Student: The site on this EthD domain-containing protein from Aspergillaceae mixes hydrophobic side chains with charged ones. How can a nanobody cover the greasy parts without stranding polar groups away from water?

The target sequence is: MPFKLLLFVSRLPHISPEAFKSQYEEHITLVKRLAGDTFPLLHKRTYLARTTVDIPPEGATSRNANTPATVLMGQQSDYDYDVIAEITFADQEGFAAFRQKVSAPDAPEAAAELHAHEAKFMDAEKFGIVVVGDVLETKR

The starting nanobody is: EVQLVESGGGLVQAGESLRLSCAASGSIRSFYDIGWYRQPPGKQREGVAAIGLWGYPTYAESVKGRFAISKANAKNTVYLQMNSLRPEDTAVYYCKVVKGTKDYWGQGTQVTVSS

This is the structural model for those sequences.
């Protein structure tokens, strides 16, 4: 049974969405190097579309006052994160093996290297992670 | 800057339980790693348990099934529940947090388990 996670990641307030994307893509390369063969089967990043505006739209948060999401329905504040990462392991044991490779207390140096990079681009106060239930697809 | 204060240590008999607390001077939501380390008499400090970015705890092999780490974000406090204590668990227990690139350590709390 695949074990899947969604990560909701927001950029630090003073970096651009473009700089964030560049840093996060580089971060995945670092994670892959440190995790080795425990790296997830899939790491999919879905970035929100943002534009640059002079006048903040209604409901914009301070972080995204001039970089609103393109919201078709809902509030700007509902879409303050920059990326959703979908991460897939073969099972919970695969996820545990990954954590052993990249987390303290088993891997303190890897954890430190990852944290040092995350501090350059990611807002830890806005970080979210949730377990995915069923994934169902319909294709044309 | 983060200040950490451990409490809950003491003298107990083998097989009993203790719960350690670590109170932080600021929000613990933004910490990338929060964990417990211990230094047994005459030995080097060793990792016991941690909760990192992934939200799931990790444990040293010697404590799996007996110890449980948890955090209460609203209280800015991390706990270590220690069950089925053994004499070899005798140590000074320290909490550690990582915020950004810096490590912060508490001053420690003594746990002594008599046979």
């Amino acid at each position: 049974m695949p074990f899947k996670l969604l990560l909701f990641v927001s950029r630090l307030p003073h970096i651009s969405p473009e700089a964030f994307k560049s840093q996060y893509e580089e971060h995945i390369t670092l994670v892959k190097r440190l995790a080795g063969d425990t790296f997830p089967l899939l790491h999919k990043r879905t970035y929100l579309a943002r534009t640059t505006v002079d006048i903040p739209p209604e409901g914009a948060t301070s972080r995204n006052a001039n970089t609103p999401a393109t919201v078709l329905m809902g509030q700007q504040s509902d879409y303050d994160y920059d990326v959703i990462a979908e991460i897939t392991f073969a099972d919970q044991e695969g996820f545990a093996a990954f954590r052993q490779k990249v987390s303290a207390p088993d891997a303190p140096e890897a954890a430190a290297e990852l944290h040092a990079h995350e501090a350059k681009f990611m807002d830890a106060e806005k970080f979210g992670i949730v377990v995915v239930g069923d994934v169902l697809e319909t294709k044309r | 800057e983060v200040q950490l204060v451990e409490s809950g240590g003491g003298l107990v008999q083998a097989g009993e339980s203790l719960r350690l607390s670590c109170a932080a001077s600021g929000s613990i939501r933004s910490f990338y790693d929060i964990g417990w380390y211990r230094q047994p008499p005459g030995k080097q400090r060793e990792g016991v348990a941690a909760i990192g970015l992934w939200g799931y705890p990790t444990y040293a092999e010697s404590v799996k099934g007996r110890f449980a780490i948890s955090k209460a974000n609203a209280k800015n406090t991390v706990y270590l529940q220690m069950n089925s204590l053994r004499p070899e668990d005798t140590a000074v227990y320290y909490c550690k947090v990582v915020k950004g690139t810096k490590d912060y350590w508490g001053q420690g709390t003594q746990v002594t388990v008599s046979s």

Tutor: We can compare each candidate with the incumbent, the best design so far. All structures and outcomes here are computed, not measured. Numbering runs sequentially along each chain rather than following an antibody scheme.

Student: What does S27K/W54L do, in the binder's CDR1 and CDR2?

Tutor: Predicted affinity decreases. Ser27 only grazes target Glu125, whereas Trp54 sits among target Leu5, Leu7, Ile87, Phe95, Phe98, Arg99 and Ile129. Leucine may underfill that largely hydrophobic pocket, but the candidate has no reliable pose, and the two mutations cannot be separated.

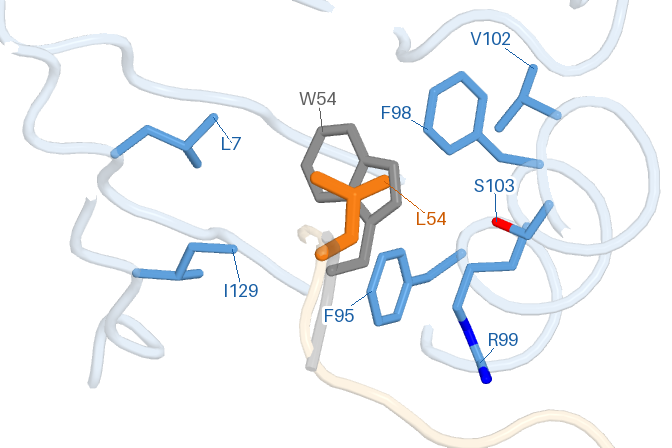
W54L is shown near target Leu7, Phe95, Phe98 and Ile129, with the old side chain gray, the new one orange and target residues blue. These views use one predicted model apiece and draw its polar contacts as dashes; the discussion ignores those that don't recur across predictions.

Student: And A50W, in CDR2?

Tutor: It ranks lower than the start. Ala50 rests against target Ala104, where an indole may be too bulky, though the tryptophan's placement is uncertain.

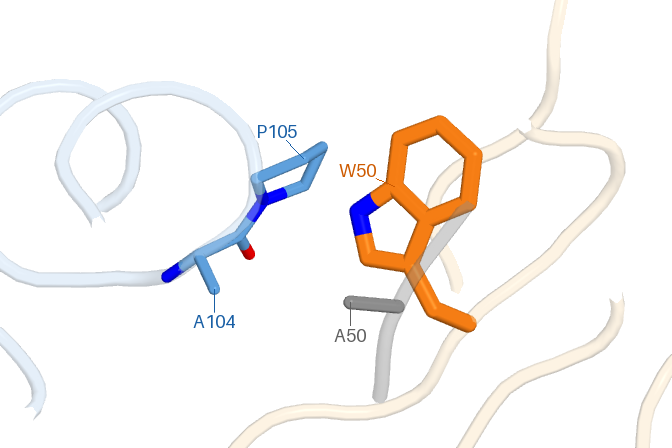
A50W is shown with target Ala104 and Pro105.

Student: How about G100W, in CDR3?

Tutor: This candidate is less likely to bind, by the model. Gly100 brushes target His115 and Ala119. Without a dependable new pose, crowding or lost backbone flexibility are only possibilities.

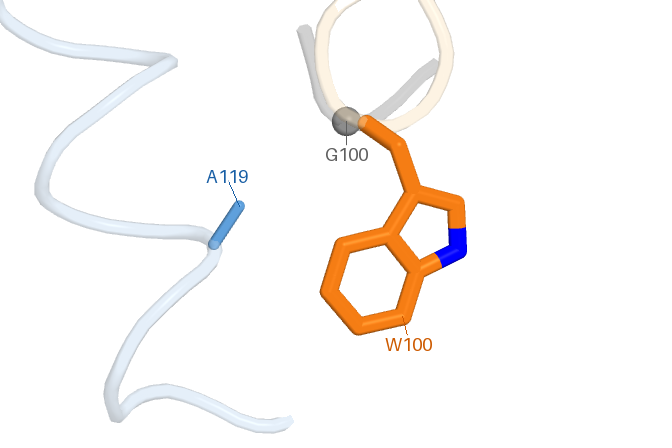
G100W is overlaid on the earlier design's pose beside target Ala119.

Student: What happens with W54V?

Tutor: It is computed to be unfavorable, so the start remains the incumbent. Valine cannot be placed confidently, but it is probably too short to span the pocket that tryptophan fills.

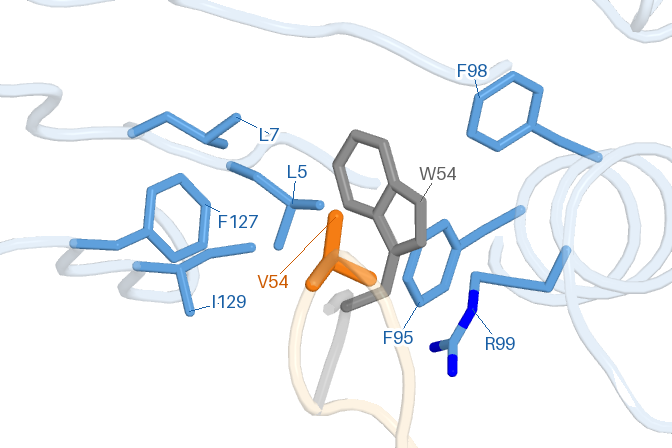
W54V appears among target Leu5, Leu7, Phe95 and Phe98.

Student: What about D33P, in CDR1?

Tutor: Predicted affinity increases greatly, making this the incumbent. Asp33 packs against target His115 and hydrogen-bonds to it, while proline only skims it. Elsewhere, binder Tyr32 gains a hydrogen bond to target Glu118, and binder Arg29 loses one to the backbone of target Phe127. Proline may hold the loop in a useful shape, or spare the cost of partly burying a carboxylate. Giving up a hydrogen bond need not hurt.

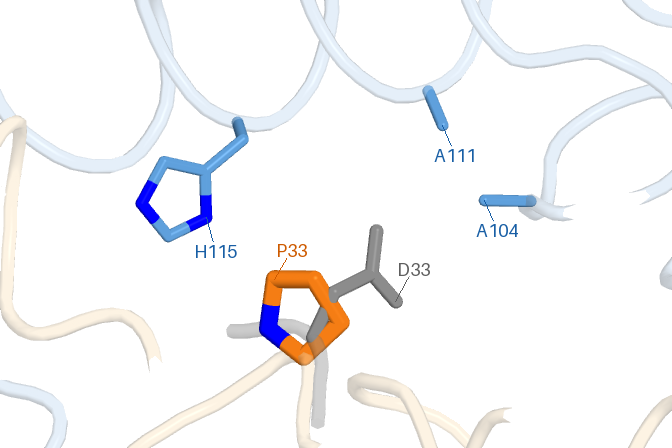
D33P is drawn with target Ala104, Ala111 and His115.

Student: How does Y59F/V98T fare, in CDR2 and CDR3?

Tutor: It ranks about the same, and neither mutation is kept. Like the tyrosine, Phe59 lightly touches target Pro105 and Asp106, and it also brushes Gln100. Thr98 lies against target His115 as the similarly shaped valine does. Binder Leu53 gains packing with target Met122, without evident net benefit.

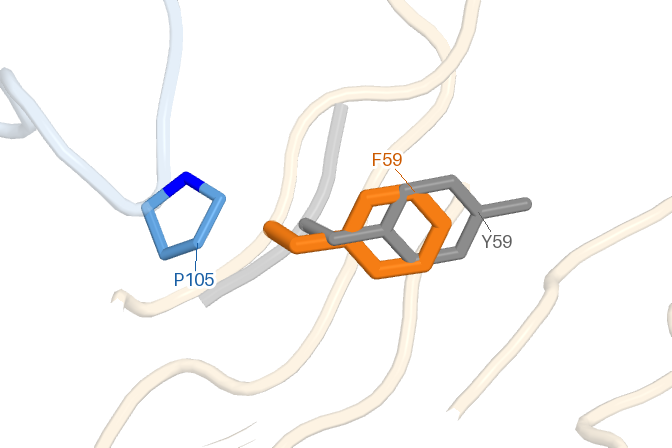
Y59F is shown beside target Pro105.

Student: And W54E?

Tutor: Predicted affinity decreases sharply. No trustworthy pose emerges, but the likely problem is exchanging tryptophan's broad packing for a charge that is costly to bury among hydrophobic residues.

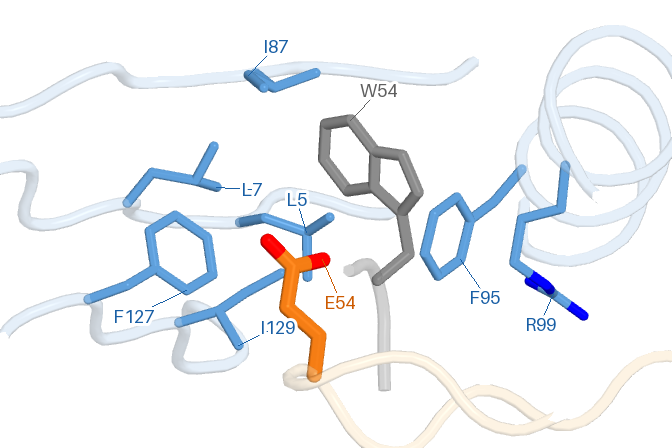
W54E is overlaid on the earlier design's pose among target Leu5, Leu7, Ile87 and Phe95.

Student: What does W54I do?

Tutor: It ranks lower. Of tryptophan's partners, isoleucine keeps only target Phe95 and Ile129. Gains elsewhere do not compensate: binder Leu53 and Thr58 pack against target Met122 and Ser103, respectively, and binder Pro57 makes a backbone hydrogen bond to target Arg99. Together with valine, this suggests that the pocket needs size as well as hydrophobicity.

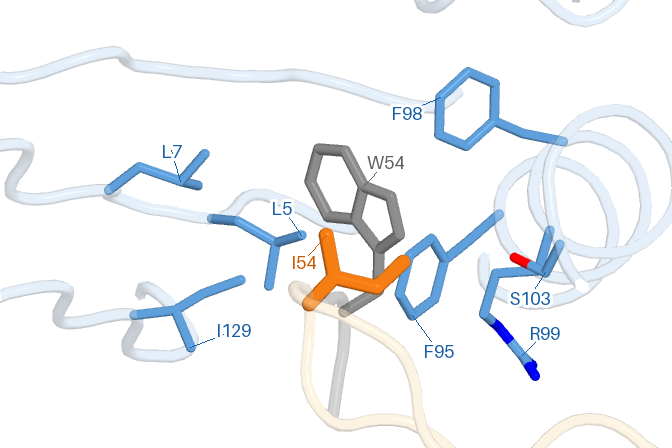
W54I appears with target Phe95, Phe98, Arg99 and Ile129.

Student: What about T58V, in CDR2?

Tutor: This candidate is far more likely to bind, by the model, and becomes the incumbent, retaining D33P. Threonine's hydrogen bond to the backbone of target Ala104 gives way to valine packing against target Arg99, Ser103 and Pro105. Binder Leu53 and Ala60 now meet target Met122 and Asp106, respectively, and binder Tyr59 gains a backbone hydrogen bond to target Gln100. Swapping a hydroxyl for a methyl plausibly lets this whole stretch settle more snugly.

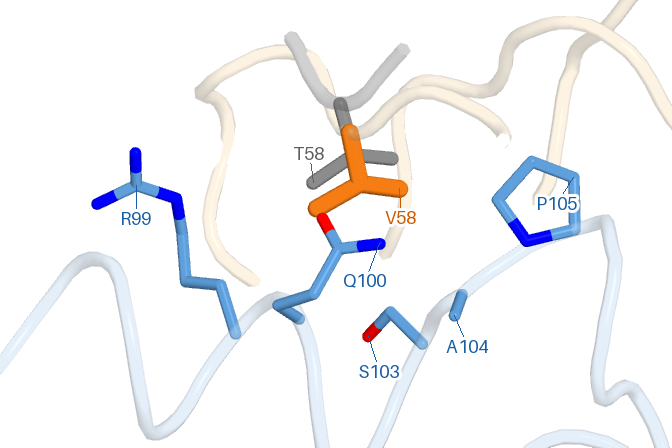
T58V is drawn with target Arg99, Ser103, Ala104 and Pro105.

Student: How does Y32L fare, in CDR1?

Tutor: It is computed to be strongly unfavorable. Tyr32 nestles against target His115, Glu118, Met122 and Ala124 and hydrogen-bonds to Glu118. Leu32 offers only a backbone hydrogen bond to His115, and binder Lys99 loses its salt bridge with target Glu125. Leucine apparently cannot replace a flat ring with a polar tip.

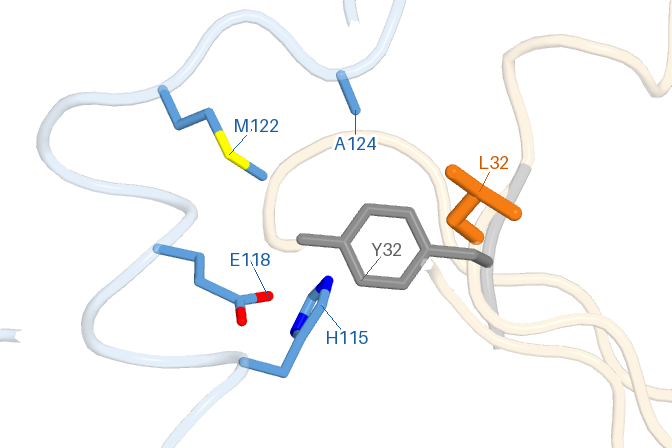
Y32L is shown with target His115, Glu118, Met122 and Ala124.

Student: And S30D, in the same loop?

Tutor: It ranks far lower. Ser30 packs against target Glu125 and hydrogen-bonds to it. Aspartate would put a negative charge beside that carboxylate, so repulsion is a reasonable inference, although the new pose is unresolved.

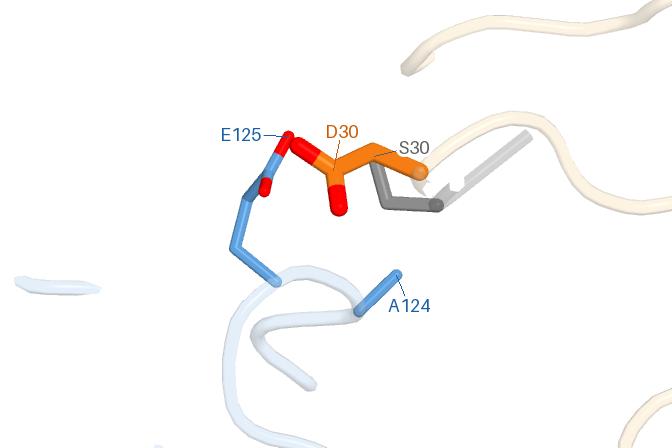
S30D is overlaid on the earlier design's pose near target Ala124 and Glu125.

Student: What happens with Y56L/T101D, in CDR2 and CDR3?

Tutor: Predicted affinity increases, and both mutations join the incumbent. Tyr56 lies against target Arg99, while Leu56 also engages Phe95. Thr101 grazes target Ala119, and Asp101 has no persistent target contact. The added hydrophobic packing could explain the gain, but neither mutation is tested alone.

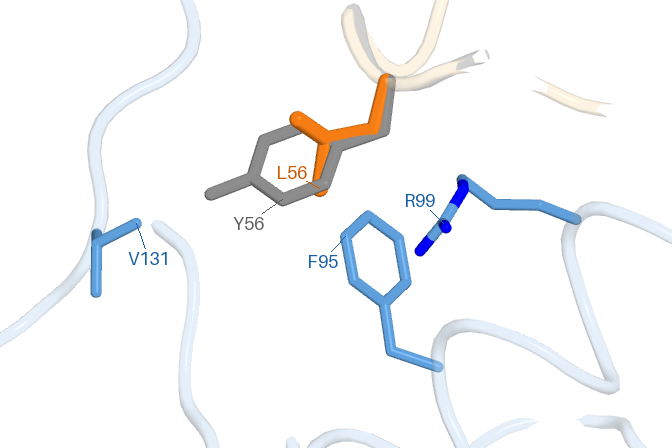
Y56L appears with target Phe95, Arg99 and Val131.

Student: What does Y32G do?

Tutor: The candidate is much less likely to bind, by the model. Glycine keeps none of tyrosine's packing or its bond to target Glu118, and binder Ser30 loses its hydrogen bond to target Glu125. The ring may therefore help position the surrounding loop.

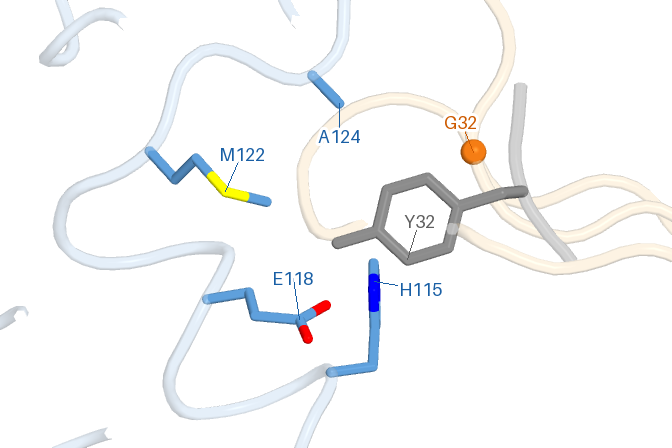
Y32G is drawn with target His115, Glu118, Met122 and Ala124.

Student: And Y32L on this incumbent?

Tutor: Predicted affinity decreases again. In place of tyrosine's broad contacts, leucine merely brushes target His115, and the bond between binder Ser30 and target Glu125 disappears. The preference for tyrosine holds in both backgrounds.

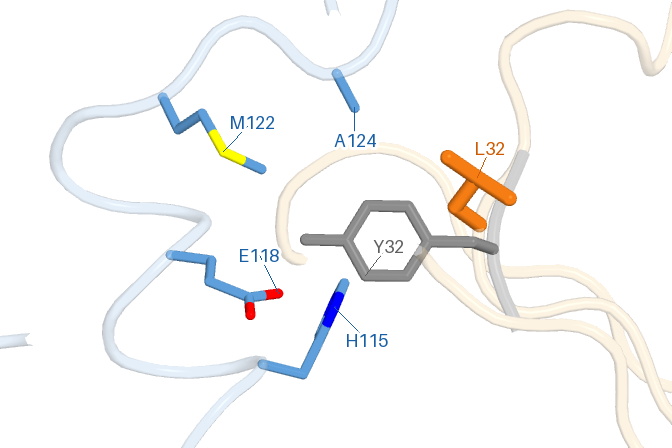
Y32L appears beside target His115, Glu118, Met122 and Ala124.

Student: How about L56G?

Tutor: It is computed to be unfavorable. Leucine packs against target Phe95 and Arg99, whereas glycine hardly reaches Arg99. That suggests a side chain is useful here, without showing that leucine alone beats tyrosine.

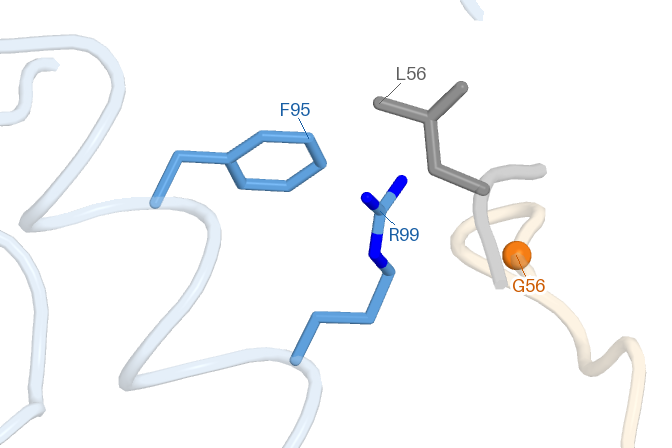
L56G is shown with target Phe95 and Arg99.

Student: What about Y59W?

Tutor: The ranking is essentially unchanged, so the incumbent stays. Either residue hydrogen-bonds to target Gln100 through its backbone, which may explain why the choice of ring matters little. Binder Val58 adds packing against Gln100, with no clear reward.

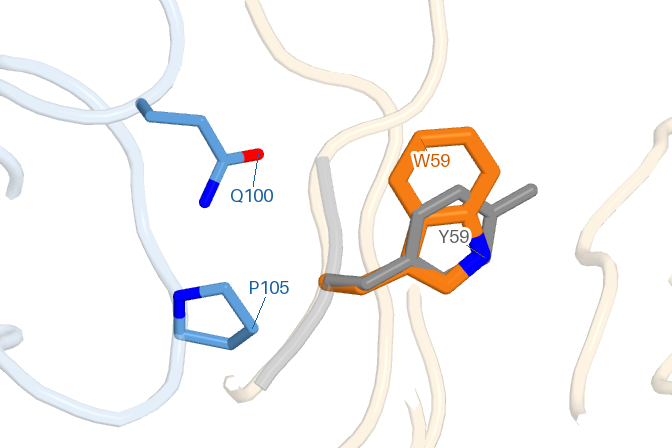
Y59W is drawn with target Gln100 and Pro105.

Student: Which design is best overall?

Tutor: D33P/Y56L/T58V/T101D, which ranks far higher than the start and has a confidently predicted interface.

Its sequence is: EVQLVESGGGLVQAGESLRLSCAASGSIRSFYPIGWYRQPPGKQREGVAAIGLWGLPVYAESVKGRFAISKANAKNTVYLQMNSLRPEDTAVYYCKVVKGDKDYWGQGTQVTVSS

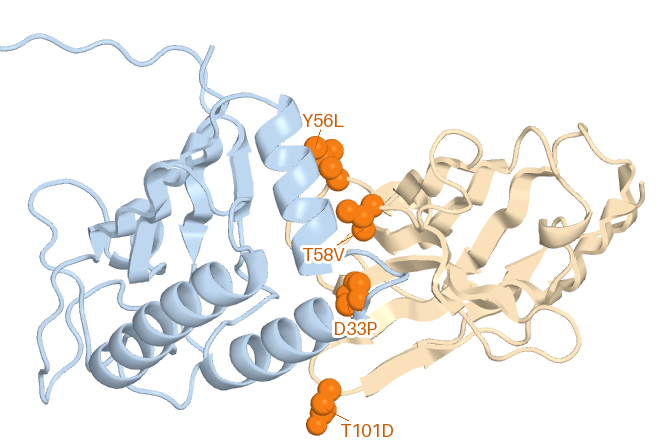
The whole final complex shows the target in pale blue and the binder in pale orange, with side chains that differ from the start as orange spheres.

Student: So what does this target want from a binder?

Tutor: The predictions favor two aromatic anchors on the binder. Trp54 fills the hydrophobic pocket, and Tyr32 lies against target His115 and Met122 while bonding to Glu118. Around them, they favor nonpolar packing from binder Val58 and probably Leu56, and proline over aspartate at position 33. Target Glu125 is met by a small, neutral hydrogen-bond donor, binder Ser30, and a positive charge, binder Lys99. Binder position 59 tolerates different aromatic rings.

The predictions argue against smaller or charged replacements for Trp54, removing the ring at 32 or the side chain at 56, an acid at 30, and tryptophan at 50 or 100.